Engineer: A lone tyrosine stands out in this site, on a helical stretch rich in leucine. The target is an Abi-like protein from Bacteroidales: MTKTATTIDEQIDLLKERGLTIQDEHKAREILLDIGYYRLGFYLFPFEKSFPNLSNRTHDYFPGATFEDAVNLYYFDFDLRLLLLRYLTRIEIAFCTALVYNLSNKYNSNSGYSENS

The starting design is a 74-residue minibinder: MSKEFKEEVLRKVLLMLAEMLRKNLGKSKSKVIRRVAEIIADFLEERAENDGNVTIKEVRERVDKEMDKDFEFN

A model of the two together, with the target as the first chain:
Amino acid sequence: MTKTATTIDEQIDLLKERGLTIQDEHKAREILLDIGYYRLGFYLFPFEKSFPNLSNRTHDYFPGATFEDAVNLYYFDFDLRLLLLRYLTRIEIAFCTALVYNLSNKYNSNSGYSENS
Amino acid sequence: MSKEFKEEVLRKVLLMLAEMLRKNLGKSKSKVIRRVAEIIADFLEERAENDGNVTIKEVRERVDKEMDKDFEFN
């Protein structure tokens, strides 16, 4: 049987099993449904004990890491991408869309995309 | 302490993001894009020297300020 967490409830259970604190589970369910578990994983990685090492990931979070920490990184990254788009021309948008995308994916899936607004 | 450890994670994240900005957008053919990436990377590095806390409002304000100075002299 695969250990993939396919339902929102399974995803929440897995995150808690790995040591993540979820302060508001109702809101966490809404966020998981909206953002997606896989995408949110990129923003959870900085809070893993093994960060930034990809070759020896333990998938355990450091004590005190919260779901909100990852969500804050996600929103910072989202807003940072919007800020960068203000300065793109139509032609440069065609080229820079790949660059903006690569910023979110290039360095170990954890390129530091969050801060509180 | 949990707060101090989170701050260390945030510092690392900011430094990694600054490096990505310089490497990926610093090669842009657009002078505007290169300058904006430089401003943001510099600001993220400044905040990483402290507690790693930064808001997008602060980033936007810094970019607007620096870009206004550049435009004023061109």
């Amino acid at each position: 049987m695969t250990k993939t967490a396919t339902t929102i409830d399974e995803q929440i259970d897995l995150l808690k099993e790995r040591g993540l604190t979820i302060q508001d589970e109702h809101k966490a369910r809404e966020i998981l449904l909206d953002i997606g578990y896989y995408r949110l994983g990129f923003y959870l990685f900085p809070f893993e004990k093994s960060f930034p090492n990809l070759s020896n990931r333990t998938h355990d979070y450091f004590p005190g890491a919260t779901f909100e920490d990852a969500v804050n990184l996600y929103y910072f990254d989202f807003d940072l991408r919007l800020l960068l788009l203000r300065y793109l021309t139509r032609i440069e948008i065609a080229f820079c869309t790949a660059l903006v995308y690569n910023l979110s994916n290039k360095y170990n899936s954890n390129s530091g995309y969050s801060e509180n607004s | 302490m949990s707060k101090e450890f989170k701050e260390e994670v945030l510092r690392k994240v900011l430094l990694m993001l600054a490096e990505m900005l310089r490497k990926n957008l610093g090669k842009s053919k657009s002078k505007v894009i290169r300058r904006v990436a430089e401003i943001i990377a510099d600001f993220l590095e400044e905040r990483a020297e402290n507690d790693g806390n930064v808001t997008i409002k602060e980033v936007r304000e810094r970019v607007d300020k620096e870009m206004d100075k550049d435009f004023e002299f061109n």

Analyst: Every structure and outcome here is computed, and none is measured. The binder's first helix lies along the target's Phe47, Phe51 and Phe62, while its other two cover the stretch from Phe76 to Leu88, including that tyrosine, Tyr87.

Engineer: What does Ile40Trp + Val54Ile do?

Analyst: It falls far behind the starting design in the prediction. The binder's Ile40, in helix 2, rests on the target's Leu80, and Val54, in a loop, on Phe76. After the swaps no reliable pose emerges. Extra bulk may crowd this patch, but neither swap can be blamed individually.

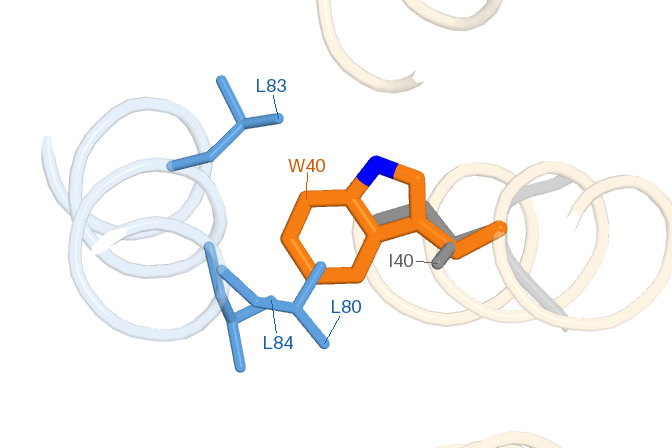
Ile40Trp near the target's Leu80, Leu83 and Leu84, with the old side chain gray, the new one orange and target residues blue. Dashes in these pictures mark polar contacts in a single prediction; the discussion ignores those that don't recur across predictions.

Engineer: And Leu17Lys, in helix 1?

Analyst: It is predicted to improve binding and becomes the incumbent. The leucine only grazes the target's Phe76. Lysine forms a salt bridge with Asp77 and lies against Leu80, so its charged tip and greasy stem both seem useful.

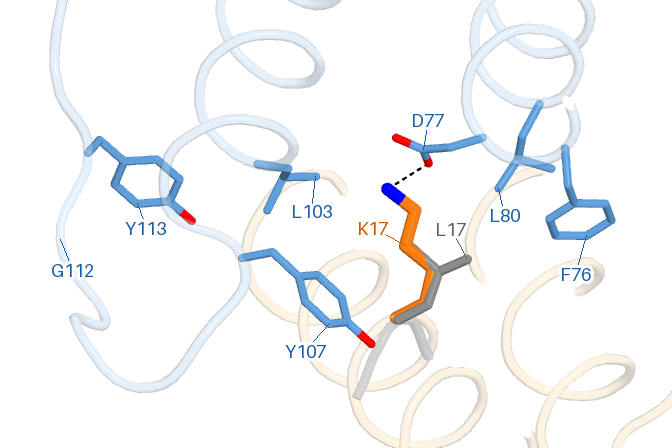
Leu17Lys with the target's Phe76, Asp77 and Leu80.

Engineer: How does Met1His + Leu10Tyr + Val36Gly fare?

Analyst: It scores below the incumbent. Binder position 1 has no lasting contact either way. Tyr10 improves on leucine's light touch of the target's Leu73, packing there and on Phe47 and hydrogen-bonding to Asp69. But Gly36 gives up valine's contact with Tyr87, and Leu25 leaves the target's Leu84. Glycine may loosen helix 2, though its effect isn't isolated.

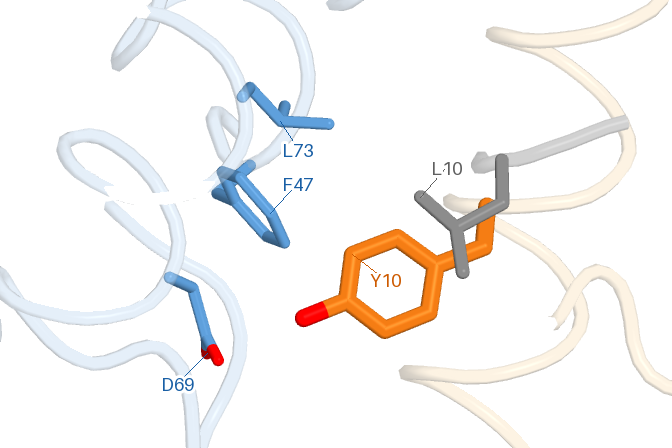
Leu10Tyr with the target's Phe47, Asp69 and Leu73.

Engineer: What about Phe5Arg + Lys12Ile, both in helix 1?

Analyst: The pair comes out ahead in the prediction and is kept. Arg5 preserves phenylalanine's packing on the target's Phe62 and adds a hydrogen bond to the backbone of Phe51. Ile12 sits on Phe51 as lysine does, and the binder's Val9 now joins it. A more hydrophobic cover plausibly suits that ring, but the credit belongs to the pair.

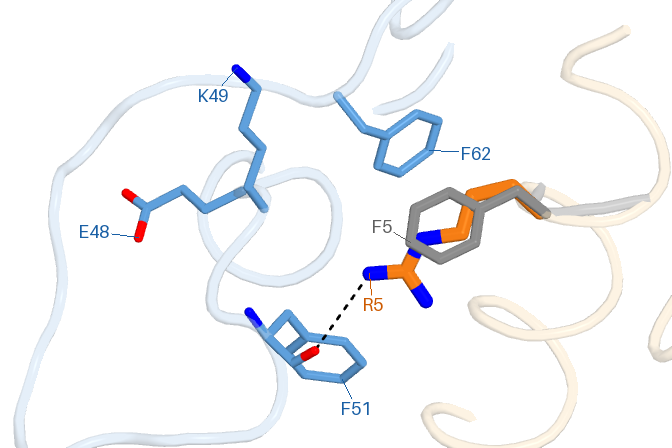
Phe5Arg with the target's Glu48, Lys49, Phe51 and Phe62.

Engineer: Thr55Glu + Asn74Ile, outside the helices?

Analyst: The prediction is essentially unchanged, so the incumbent stays. Binder position 55 skims the target's Phe76 with either side chain, and position 74 holds no steady contact.

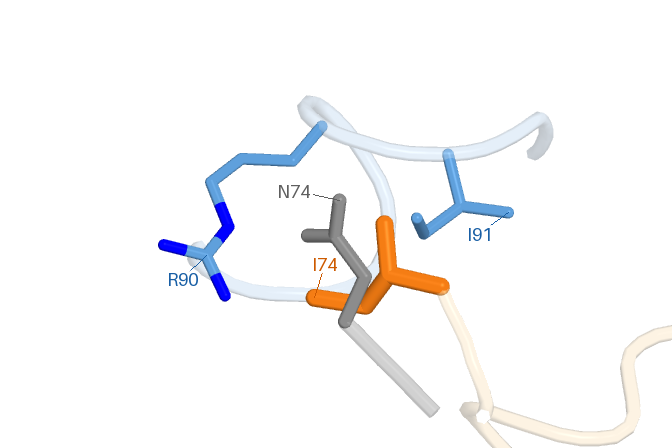
Asn74Ile near the target's Arg90 and Ile91, with the old binder laid onto the new pose.

Engineer: What happens with Leu21Lys, in helix 1?

Analyst: It is predicted to impair binding severely. Leucine just brushes the target's Leu84, lysine just brushes Leu80, and the binder's Lys17 loses its packing on Leu80. Those small changes hardly explain the drop. Perhaps the charge is stranded among leucines or disturbs the binder's core.

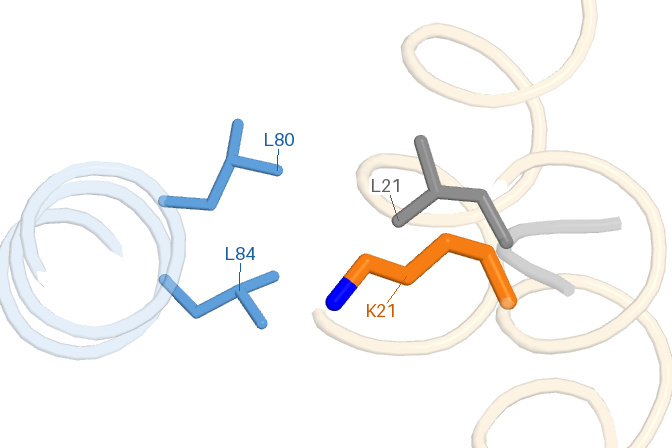
Leu21Lys with the target's Leu80 and Leu84.

Engineer: And Arg5Glu + Glu8Lys + Val36Ala?

Analyst: That design draws level with the incumbent in the prediction and isn't kept. Glu5 loses arginine's hold on the target's Phe51 and Phe62, position 8 stays out of contact, and Ala36 leaves Tyr87. The binder's Lys6 also loses some grip. Its Met1, however, settles onto Phe47 and Phe62 and makes a backbone hydrogen bond with Pro63, which may compensate.

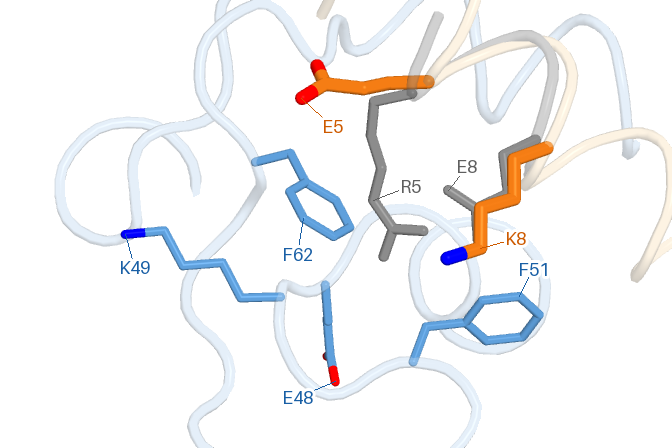
Arg5Glu + Glu8Lys with the target's Glu48, Lys49, Phe51 and Phe62.

Engineer: Ser30Lys, in the loop before helix 2?

Analyst: It scores about the same. Both side chains merely graze the target's Ile91, so the added charge has no evident partner.

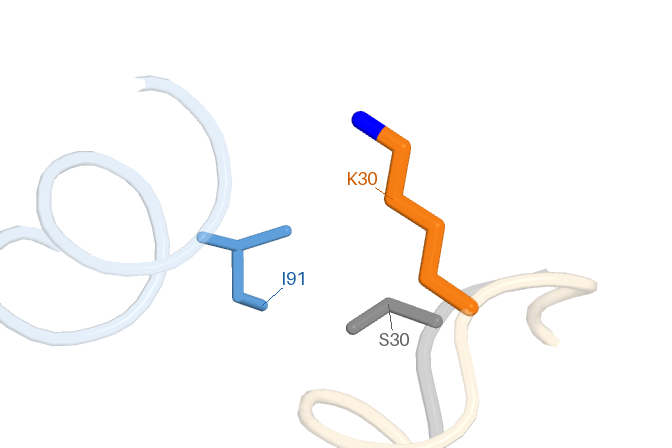
Ser30Lys beside the target's Ile91.

Engineer: What of Val32Arg + Leu44Phe + Arg60Gln?

Analyst: It scores above the incumbent and replaces it. In helix 2, Arg32 lies on the target's Tyr87 as valine does, while Phe44 turns a faint touch of Phe76 into packing on Phe76 and Leu80. In helix 3, Arg60 sits near the target's Arg86, positive against positive. Glutamine hydrogen-bonds to that arginine instead and still rests on Leu83. Fuller packing and relieved repulsion could both contribute.

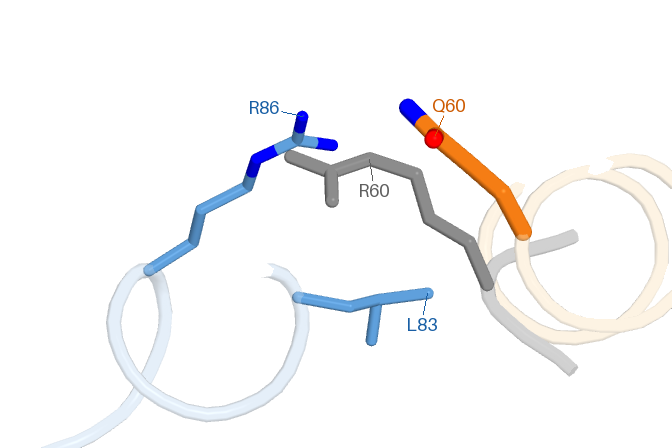
Arg60Gln with the target's Leu83 and Arg86.

Engineer: And Met16Gln, in helix 1?

Analyst: This swap is predicted to improve binding and is carried forward. Methionine packs against the target's Phe51, whereas glutamine scarcely reaches it, so the contacts don't explain the gain.

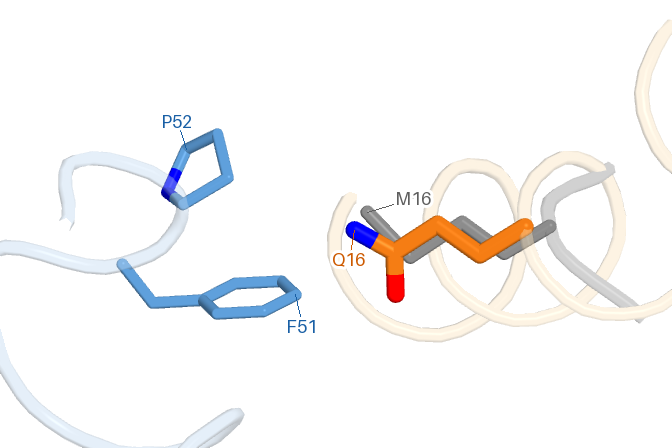
Met16Gln with the target's Phe51 and Pro52.

Engineer: How does Lys6Glu + Val9Leu + Ile56Pro compare?

Analyst: It comes out far behind in the prediction, with no dependable pose. In the incumbent, Lys6 forms a salt bridge with the target's Asp69, Val9 nestles among Pro46, Phe47, Phe51 and Phe62, and Ile56 covers Asp79, Leu80 and Leu83. Glutamate could repel Asp69, leucine could overfill the pocket, and proline could disturb helix 3. Their shares can't be separated.

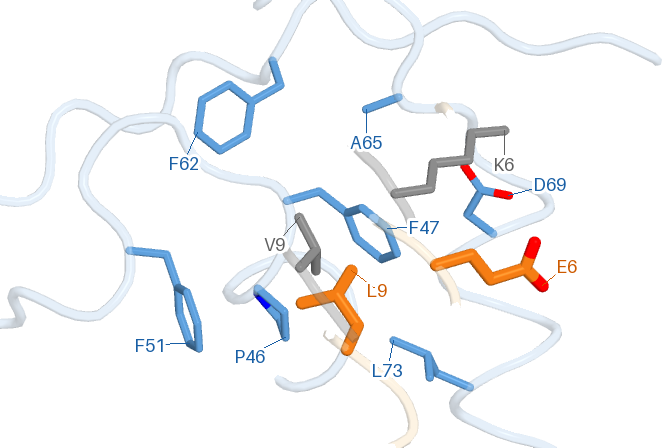
Val9Leu + Lys6Glu with the target's Pro46, Phe47, Phe51, Phe62 and Asp69.

Engineer: What about Lys6Gln alone?

Analyst: It scores below the incumbent. Lysine's salt bridge to the target's Asp69, hydrogen bond to the Gly64 backbone and packing on Phe62 give way to a faint touch of Asp69. The binder's Met1 moves onto Phe47 and Phe62, apparently without making up the loss. A positive charge seems to suit position 6.

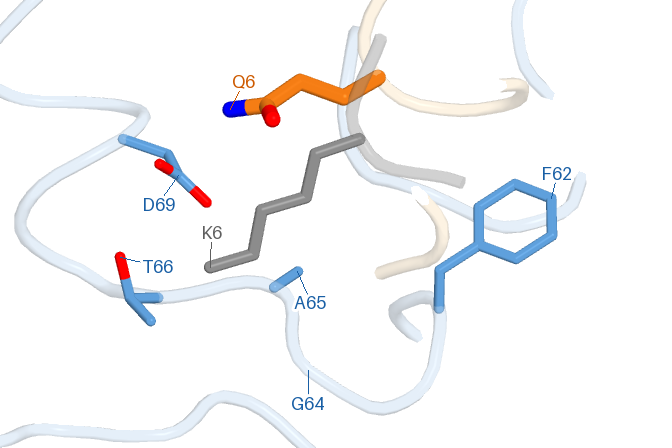
Lys6Gln with the target's Phe62, Gly64 and Asp69.

Engineer: And Val36Ala by itself?

Analyst: Predicted binding holds steady. Alanine gives up the target's Tyr87 and barely reaches Leu84, but the binder's Met67 picks up Tyr87. Valine's contact therefore looks replaceable, though the incumbent keeps it.

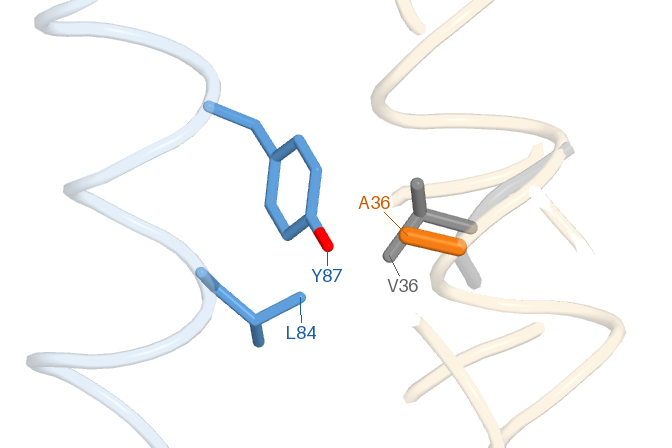
Val36Ala with the target's Leu84 and Tyr87.

Engineer: Ile33Leu, also in helix 2?

Analyst: The prediction shows no real difference. Packing shifts from the target's Leu88 to Leu84, seemingly an even hydrophobic trade.

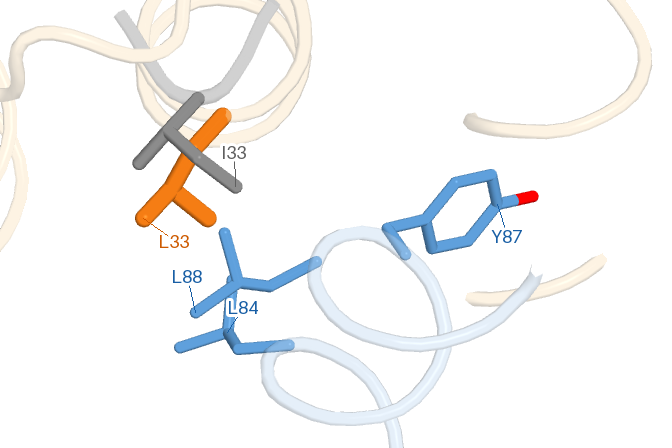
Ile33Leu with the target's Leu84, Tyr87 and Leu88.

Engineer: What does Leu10Met do in helix 1?

Analyst: It scores on a par with the incumbent. Methionine packs on the target's Leu73, which leucine only brushes, but the closer contact brings no predicted benefit.

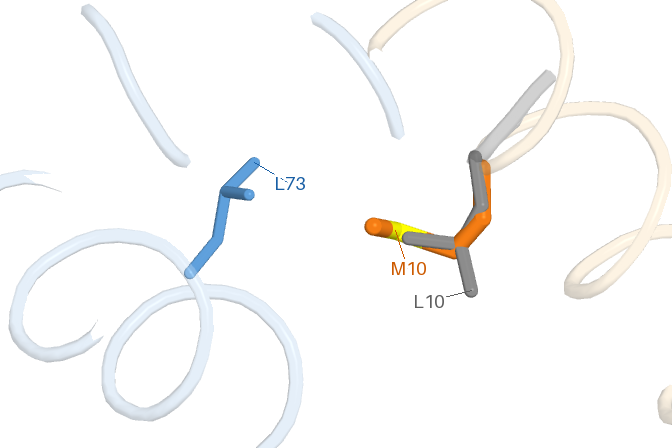
Leu10Met beside the target's Leu73.

Engineer: And Ile56Gln + Val63Met, in helix 3?

Analyst: The pair is predicted to impair binding. Gln56 stays against the target's Asp79 and hydrogen-bonds to its backbone, but abandons Leu80 and Leu83. Met63 rests on Tyr87 as valine does. Lost hydrophobic cover is the likelier cause, though neither swap appears alone.

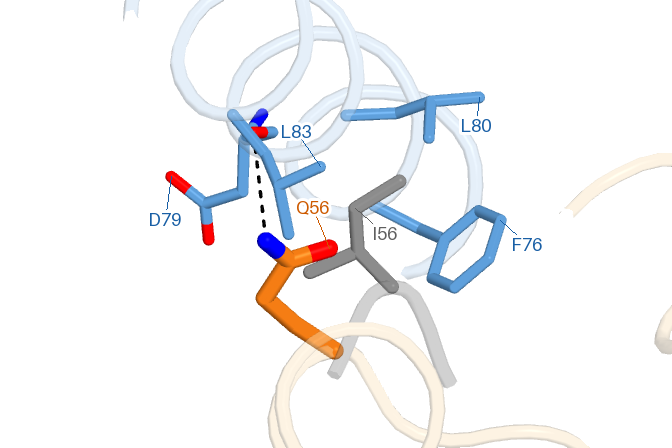
Ile56Gln with the target's Phe76, Asp79, Leu80 and Leu83.

Engineer: Which design is best overall?

Analyst: The one carrying Phe5Arg + Lys12Ile + Met16Gln + Leu17Lys + Val32Arg + Leu44Phe + Arg60Gln. It comes out far ahead of the start in the prediction, with a confidently modelled interface: MSKERKEEVLRIVLLQKAEMLRKNLGKSKSKRIRRVAEIIADFFEERAENDGNVTIKEVQERVDKEMDKDFEFN

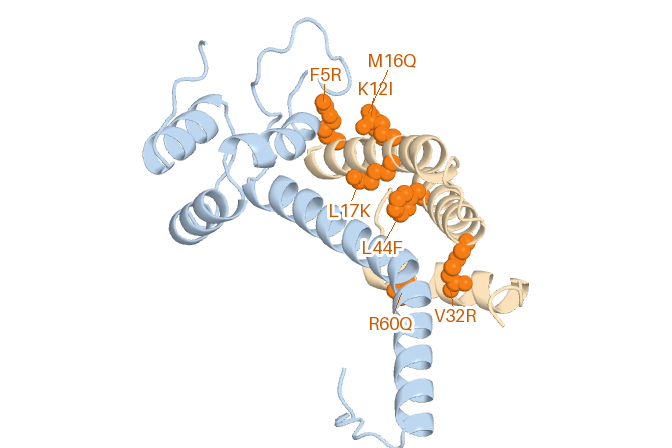
The final complex, with the target pale blue, the binder pale orange and side chains that differ from the start as orange spheres.

Engineer: So what does this target want from a binder?

Analyst: The predictions favor hydrophobic cover on two patches, with matched polar partners around them. The binder's Val9 and Ile12 cover the aromatic patch around the target's Phe51. Its Ile40, Phe44, Val54, Ile56 and Val59 cover Phe76, Leu80 and Leu83, while Val63 rests on Tyr87.

The clearest single-swap evidence supports lysines at binder positions 6 and 17, facing the target's Asp69 and Asp77, leucine over lysine at 21, and glutamine over methionine at 16. Neutral Gln60 opposite the target's Arg86 and Arg5 along its loop backbone have support only in combination, and Arg5 appears replaceable. Binder positions 10, 30, 33 and 36 each tolerate some change.

The predictions argue against a charge at 21 or losing the one at 6. More tentatively, they also disfavor extra bulk at 9, 40 or 54, glycine at 36, and proline or a polar side chain at 56.